Designing a minibinder for the bacterial transcriptional regulator MraZ

Target sequence: MVELSEIIPKFYGRFKQTLDDKGRAAIPAKIREIVELMDMKTLMLRLIEKPNATLIRAYPVSYFREKILPMASNFDEETEMGIYKMQSVLAYCHQVRLDNQGRINFPPELLQSAKITKELRYIGMGDFFDIWDAGLYDKFVESGKGEQLQT

Starting binder: SRAMTYTIIIEILRTLIDITLTALAYYSEKLDEAEEKGASPGEIEKLREKAKYHRSKIRLFISMIEKAQELLEEELEKEAKQ

A model of the two together, with the target as the first chain:
């Protein structure tokens, strides 16, 4: 049986957006149309915090259930290490529904944790897309250029 | 073989989805722009109908892939029992 996530086209590209005064941001039309094909305007948002990459990862809910949740259920929640691993996947997830204008209404604590102030970058990542603070994304890209200056 | 035929049909439908999504994204973007600029109701409705048409086509292609995959799985099971 072919999963819906394997039929639907992948997320590609980079897009600029801004938060409004209420902590909402539009989703670029191409990304929005893909999400609507899969999930009727519902996303799972997950905080990713790494030393040089702090971002919100946005999944179509069906992809999250098919691919991400099974990964977390392989951890043994009866052990201290299993608890840490399950939390690292699940504790910072927020399910959201797009509003009638096709915008994400971000939980304020998620914006704060992701250090998002005003300008956003949406980055296609195949089966999901990433949402970054624009400044942090630009620094991340700049730090990677040293590795890619060779021809 | 019937299994190969279903596989080919699925690949064609995936290609059609990709092509149709490009058109859908174009009209969806144009609709957003028109609504922001306060374009005439007629222009907005025309763009809305274009987007709706392409979205319908994609949903149809998805349904056809799902059916073709069922038939492929059935055919492969028959072949495995020989």

All structures and binding outcomes here are computed predictions, not measurements.

Step 1. In the binder's first helix, I17 rests on target P9 and A25 on target K30. What do the replacements I17D and A25I do?

Prediction: Predicted binding is weaker, and the starting design remains the current lead. The variant cannot be placed reliably on the target. A charge beside the nonpolar proline ring may be costly, though A25I could also contribute.

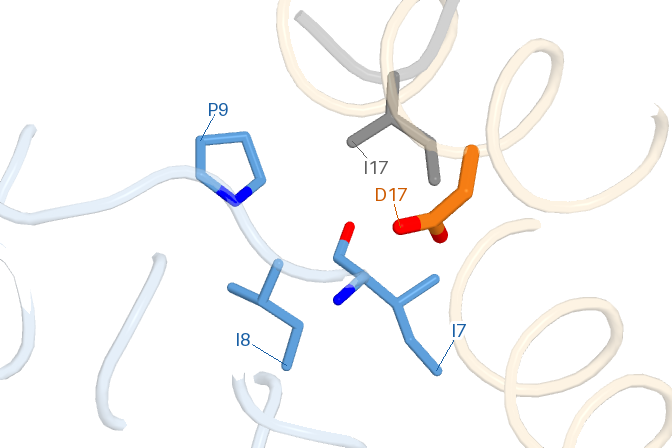
I17D near target I7, I8 and P9, with the old side chain gray, the new one orange and target residues blue. These views use one predicted model apiece and draw its polar contacts as dashes; the text counts only contacts that most of the models share.

Step 2. Binder L21 touches target P9 and I34, while V-shaped or branched side chains at position 65, in the second helix, face target I7. What follows from L21F with I65V?

Prediction: The modelled interface improves greatly, and this becomes the current lead. F21 keeps the leucine's partners and adds target K30, E33 and L37, while V65 still meets I7. The larger ring probably fills this patch better, although the two replacements are not tested separately.

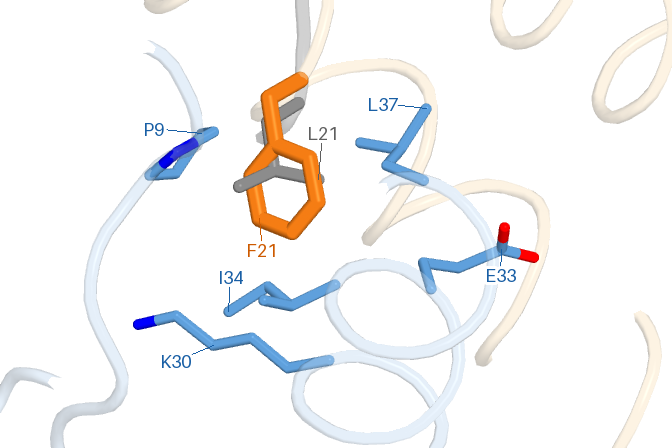
L21F among target P9, K30, E33, I34 and L37.

Step 3. Binder R14 hydrogen-bonds to the backbone of target E6, and E70 has no lasting partner. How do R14L and E70K fare?

Prediction: Predicted binding is essentially unchanged, and neither is kept. L14 lies against target I7, perhaps offsetting the lost hydrogen bond, while K70 stays free.

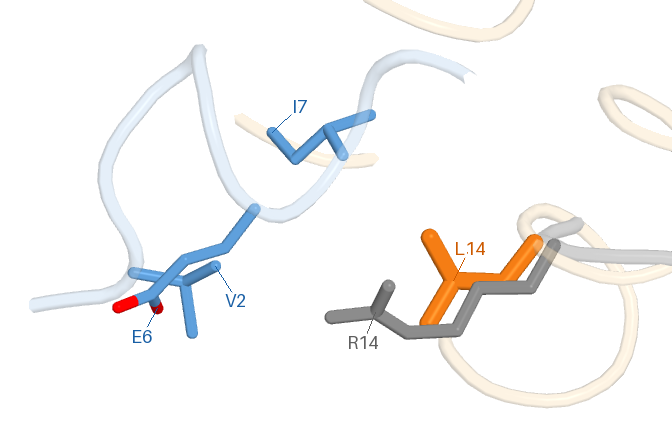
R14L beside target V2, E6 and I7.

Step 4. Binder L24 leans on target E33, V65 meets target I7, and E70 is unengaged. What about L24R, V65F and E70Q?

Prediction: The predicted effect is strongly negative, so the current lead stands. No dependable bound arrangement emerges. Crowding by the larger side chains at 24 or 65 is one possible cause.

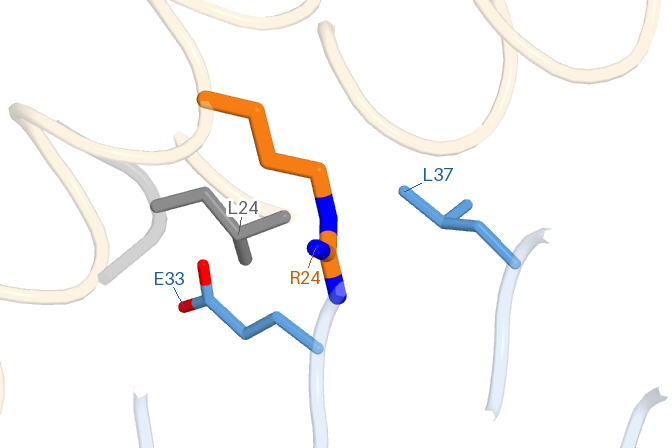
L24R with target E33 and L37.

Step 5. Binder T22 makes no persistent contact, and E66 only grazes target V2, L4 and I7. What happens with T22D and E66F?

Prediction: Predicted binding is stronger, and both are carried forward. F66 settles against target V2, E3, L4 and I7, binder I62 gains target L4, and D22 brushes target Y12. Covering the target's largely nonpolar N-terminal stretch may help, but D22 could share the credit.

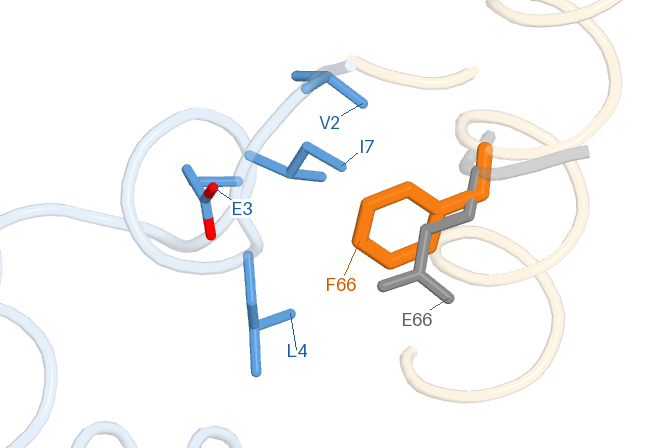
E66F against target V2, E3, L4 and I7.

Step 6. Binder F21 sits among target P9, K30, E33, I34 and L37, and F66 covers target V2, E3, L4 and I7. What do F21L and F66K do?

Prediction: The modelled interface deteriorates sharply, and the pair is dropped. L21 loses target E33 and L37, and K66 retains only I7. A new salt bridge from binder D22 to target K30 apparently cannot repay the lost packing.

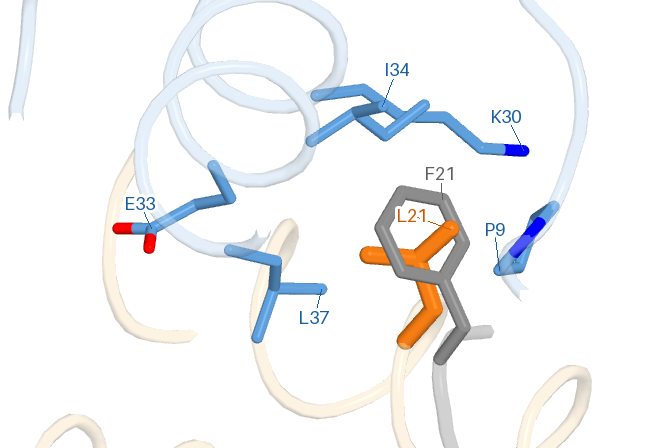
F21L among target P9, K30, E33, I34 and L37.

Step 7. Binder F21 fills that same patch, E29 skims target A29, and D32 forms a salt bridge with target R32. What if F21L comes with E29R and D32E?

Prediction: Predicted binding is greatly reduced, and none is kept. The binder's placement is too uncertain to assign contacts. Losing the ring is a plausible cause, as is putting an arginine near target R32.

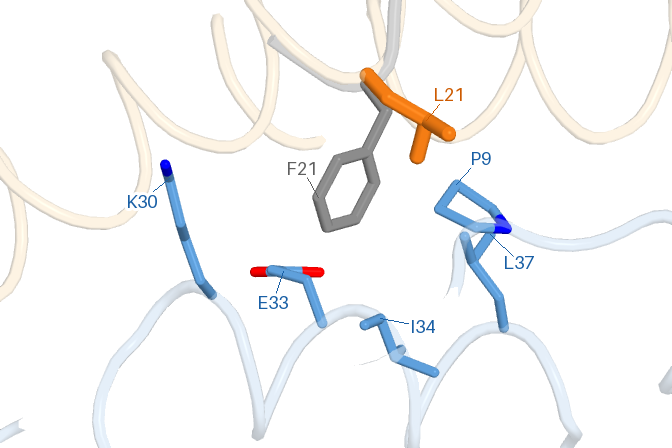
F21L overlaid on the earlier design's pose, with target P9, K30, E33, I34 and L37.

Step 8. In the binder's second helix, K52 has no regular partner and I58 touches target L37. Do K52A and I58V matter?

Prediction: The pair is predicted to be about neutral and is not adopted. A52 stays free and V58 still reaches L37, so a shorter nonpolar side chain seems sufficient. Binder I62 loses target L4 at no evident cost.

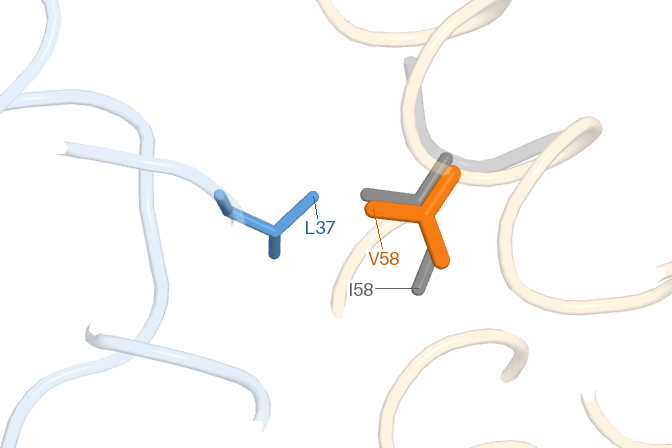
I58V next to target L37.

Step 9. Binder D18 lightly touches target P9, A25 rests on target K30, and E73 now just grazes target M1. What comes of D18H, A25V and E73D?

Prediction: The predicted effect is positive, and all three enter the current lead. H18 lies against P9, V25 stays on K30, and D73 remains marginal at M1. A ring may suit the proline better than a carboxylate does, and valine may cover more of the lysine's hydrocarbon stem, but neither effect is isolated.

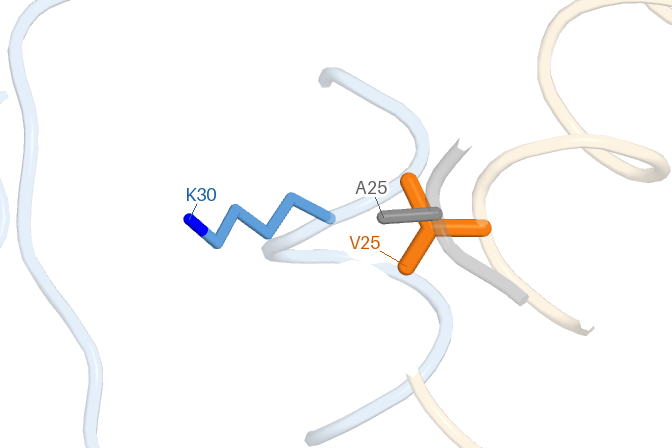
A25V beside target K30.

Step 10. Binder D32 pairs with target R32, and D73 brushes target M1. How do D32M and D73T fare?

Prediction: Predicted binding is reduced, so the current lead stays. M32 touches target A29 and R32, while T73 has no stable contact. Nonpolar contact seems a poor substitute for the salt bridge.

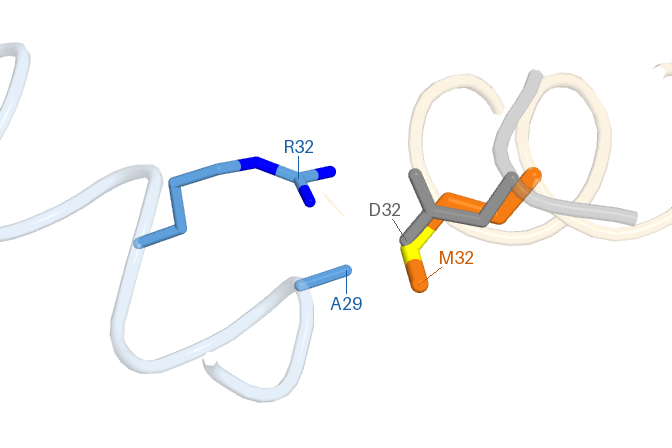
D32M with target A29 and R32.

Step 11. Binder R55 forms a salt bridge with target E33, I58 meets target L37, and D73 skims target M1. What do R55H, I58M and D73H bring?

Prediction: The set is predicted to be highly deleterious and is discarded. No trustworthy complex results. Histidine, shorter than arginine and mostly uncharged, probably cannot maintain the bridge, though the other replacements may also matter.

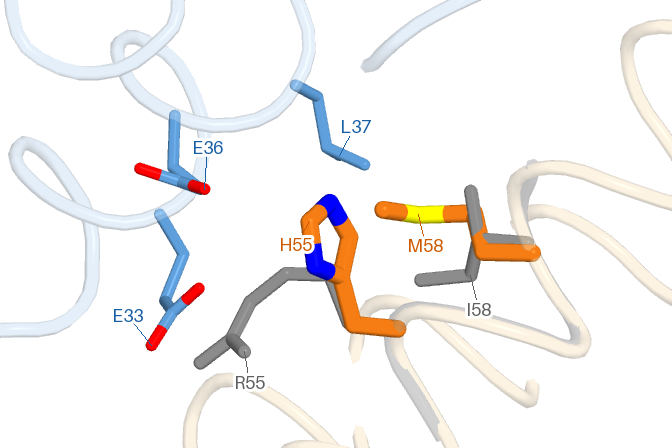
R55H and I58M overlaid on the earlier design's pose, with target E33, E36 and L37.

Step 12. Binder E29 grazes target A29, and D32 pairs with target R32. What if E29Q and D32A remove both charges?

Prediction: The modelled interface deteriorates, and neither is retained. Q29 still grazes A29, but A32 loses hold of the target. Binder S28 gains a hydrogen bond to R32, which appears not to make up for the charge pair.

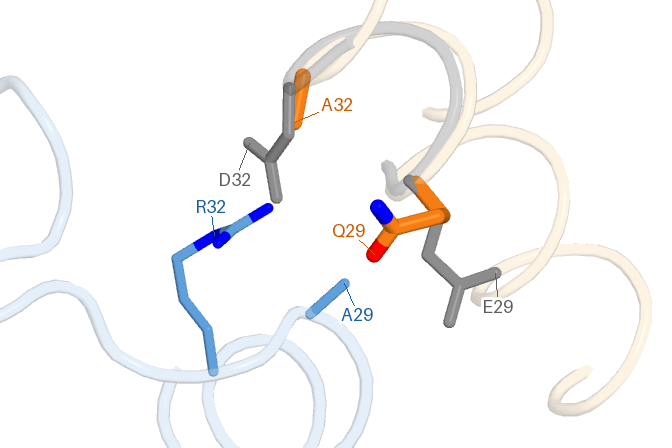
D32A and E29Q near target A29 and R32.

Step 13. Binder F21 spans the patch from target P9 to L37, and F66 covers the target's N-terminal stretch. What is the effect of F21L with F66I?

Prediction: Predicted binding is weaker, so both rings stay. L21 reaches only target P9 and I34, and I66 only target I7. Every variant that restores L21 loses ground, suggesting that the ring matters, though each carries other replacements.

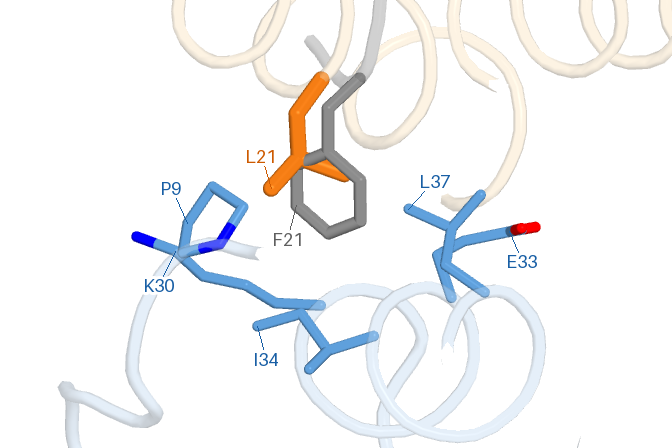
F21L with target P9, K30, E33, I34 and L37.

Step 14. Binder S28 touches and hydrogen-bonds to target E33, and F66 lies over target V2, E3, L4 and I7. What about S28K and F66M?

Prediction: The predicted effect is negative, and the current lead holds. K28 forms a salt bridge with E33 and binder R55 gains one with target E36, while M66 keeps just L4 and I7. The contacts do not settle the cause, but added salt bridges clearly guarantee no gain.

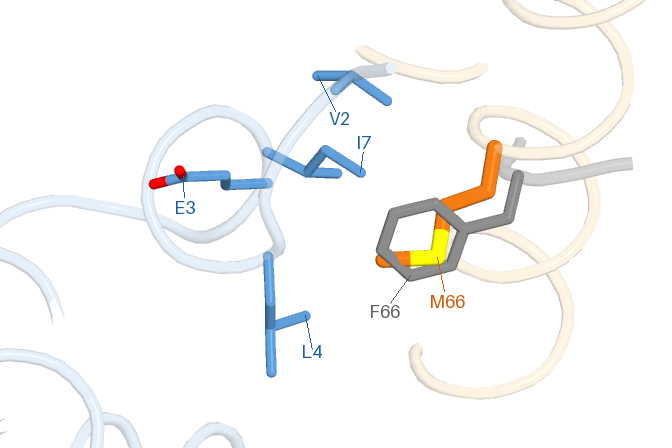
F66M beside target V2, E3, L4 and I7.

Step 15. Binder V25 rests on target K30, and D73 brushes target M1. What do V25L and D73N do?

Prediction: Predicted binding is reduced, and both are set aside. N73 remains peripheral, L25 adds target A29, and binder S28 hydrogen-bonds to target R32, but binder F21 loses K30. The longer leucine may disturb the neighbouring ring's fit.

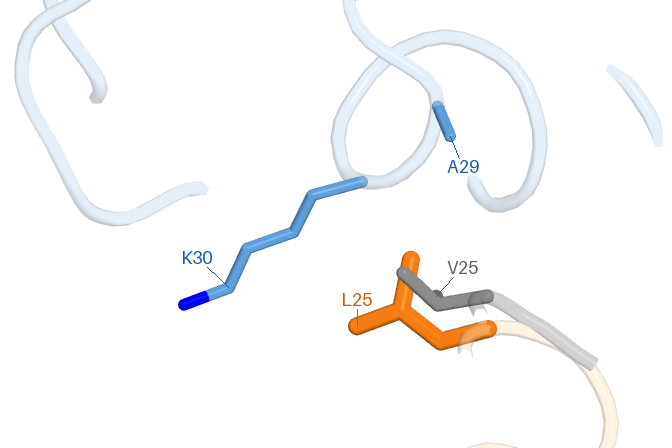
V25L against target A29 and K30.

Step 16. Binder I17 now only skims target I7 and P9, while D32 bridges to target R32. What follows from I17E with D32A?

Prediction: Predicted binding is much weaker, and the pair is rejected. The variant has no convincing bound position. An acid beside nonpolar target residues may compound the loss of the salt bridge.

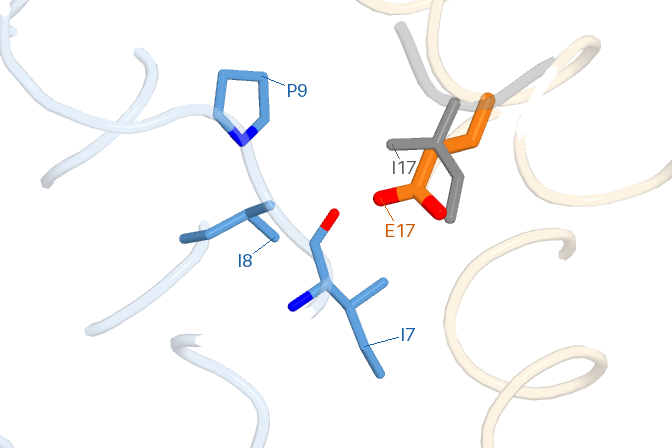
I17E overlaid on the earlier design's pose, with target I7, I8 and P9.

Step 17. Binder E35 has no consistent partner, and F66 contacts target V2, E3, L4 and I7. How do E35L and F66Q fare?

Prediction: Predicted binding is about unchanged, and the current lead stays. L35 is unengaged, and Q66 touches only I7. The contacts do not explain this tolerance, which cautions against attributing earlier gains or losses to position 66 alone.

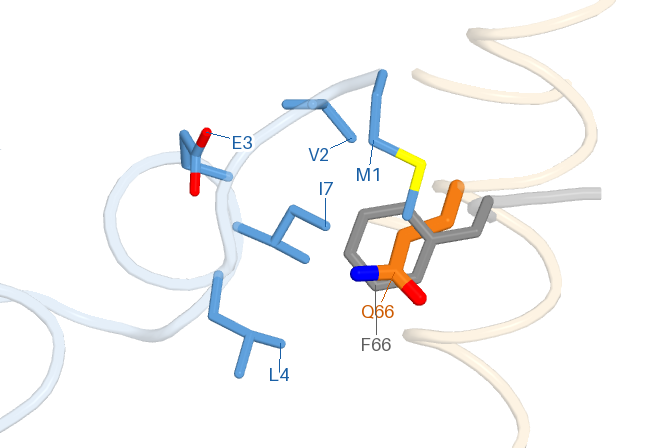
F66Q near target M1, V2, E3, L4 and I7.

The best design overall carries D18H, L21F, T22D, A25V, I65V, E66F and E73D, and its predicted binding is much stronger than the starting binder's, with a confidently modelled interface.

Final binder: SRAMTYTIIIEILRTLIHITFDALVYYSEKLDEAEEKGASPGEIEKLREKAKYHRSKIRLFISMVFKAQELLDEELEKEAKQ

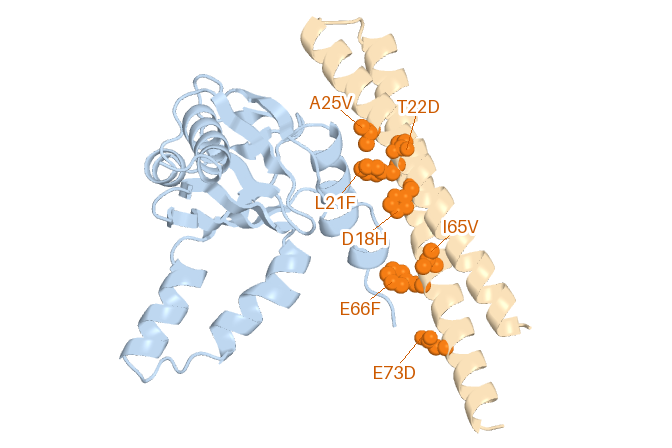
The final complex, with the target pale blue, the binder pale orange and side chains that differ from the start as orange spheres.

Against MraZ, the predictions favor an aromatic ring at binder position 21, reaching target P9, K30, E33, I34 and L37. Nearby, they favor binder H18 against P9, L24 against E33 and a compact V25 against K30. The second helix supplies nonpolar contacts: isoleucine or valine at 58 for target L37, and I62 and V65 around target I7. Binder F66 covers the target's N-terminal stretch most fully, although glutamine appears tolerated there, as does leucine at 14.

Among polar contacts, the predictions favor binder D32 paired with target R32, and binder S28 and R55 with target E33. They disfavor designs that remove those salt bridges, put an acid at 17, shrink F21, or add bulk at 24, 25, 28 or 65, though each of these warnings rests on replacements made in combination.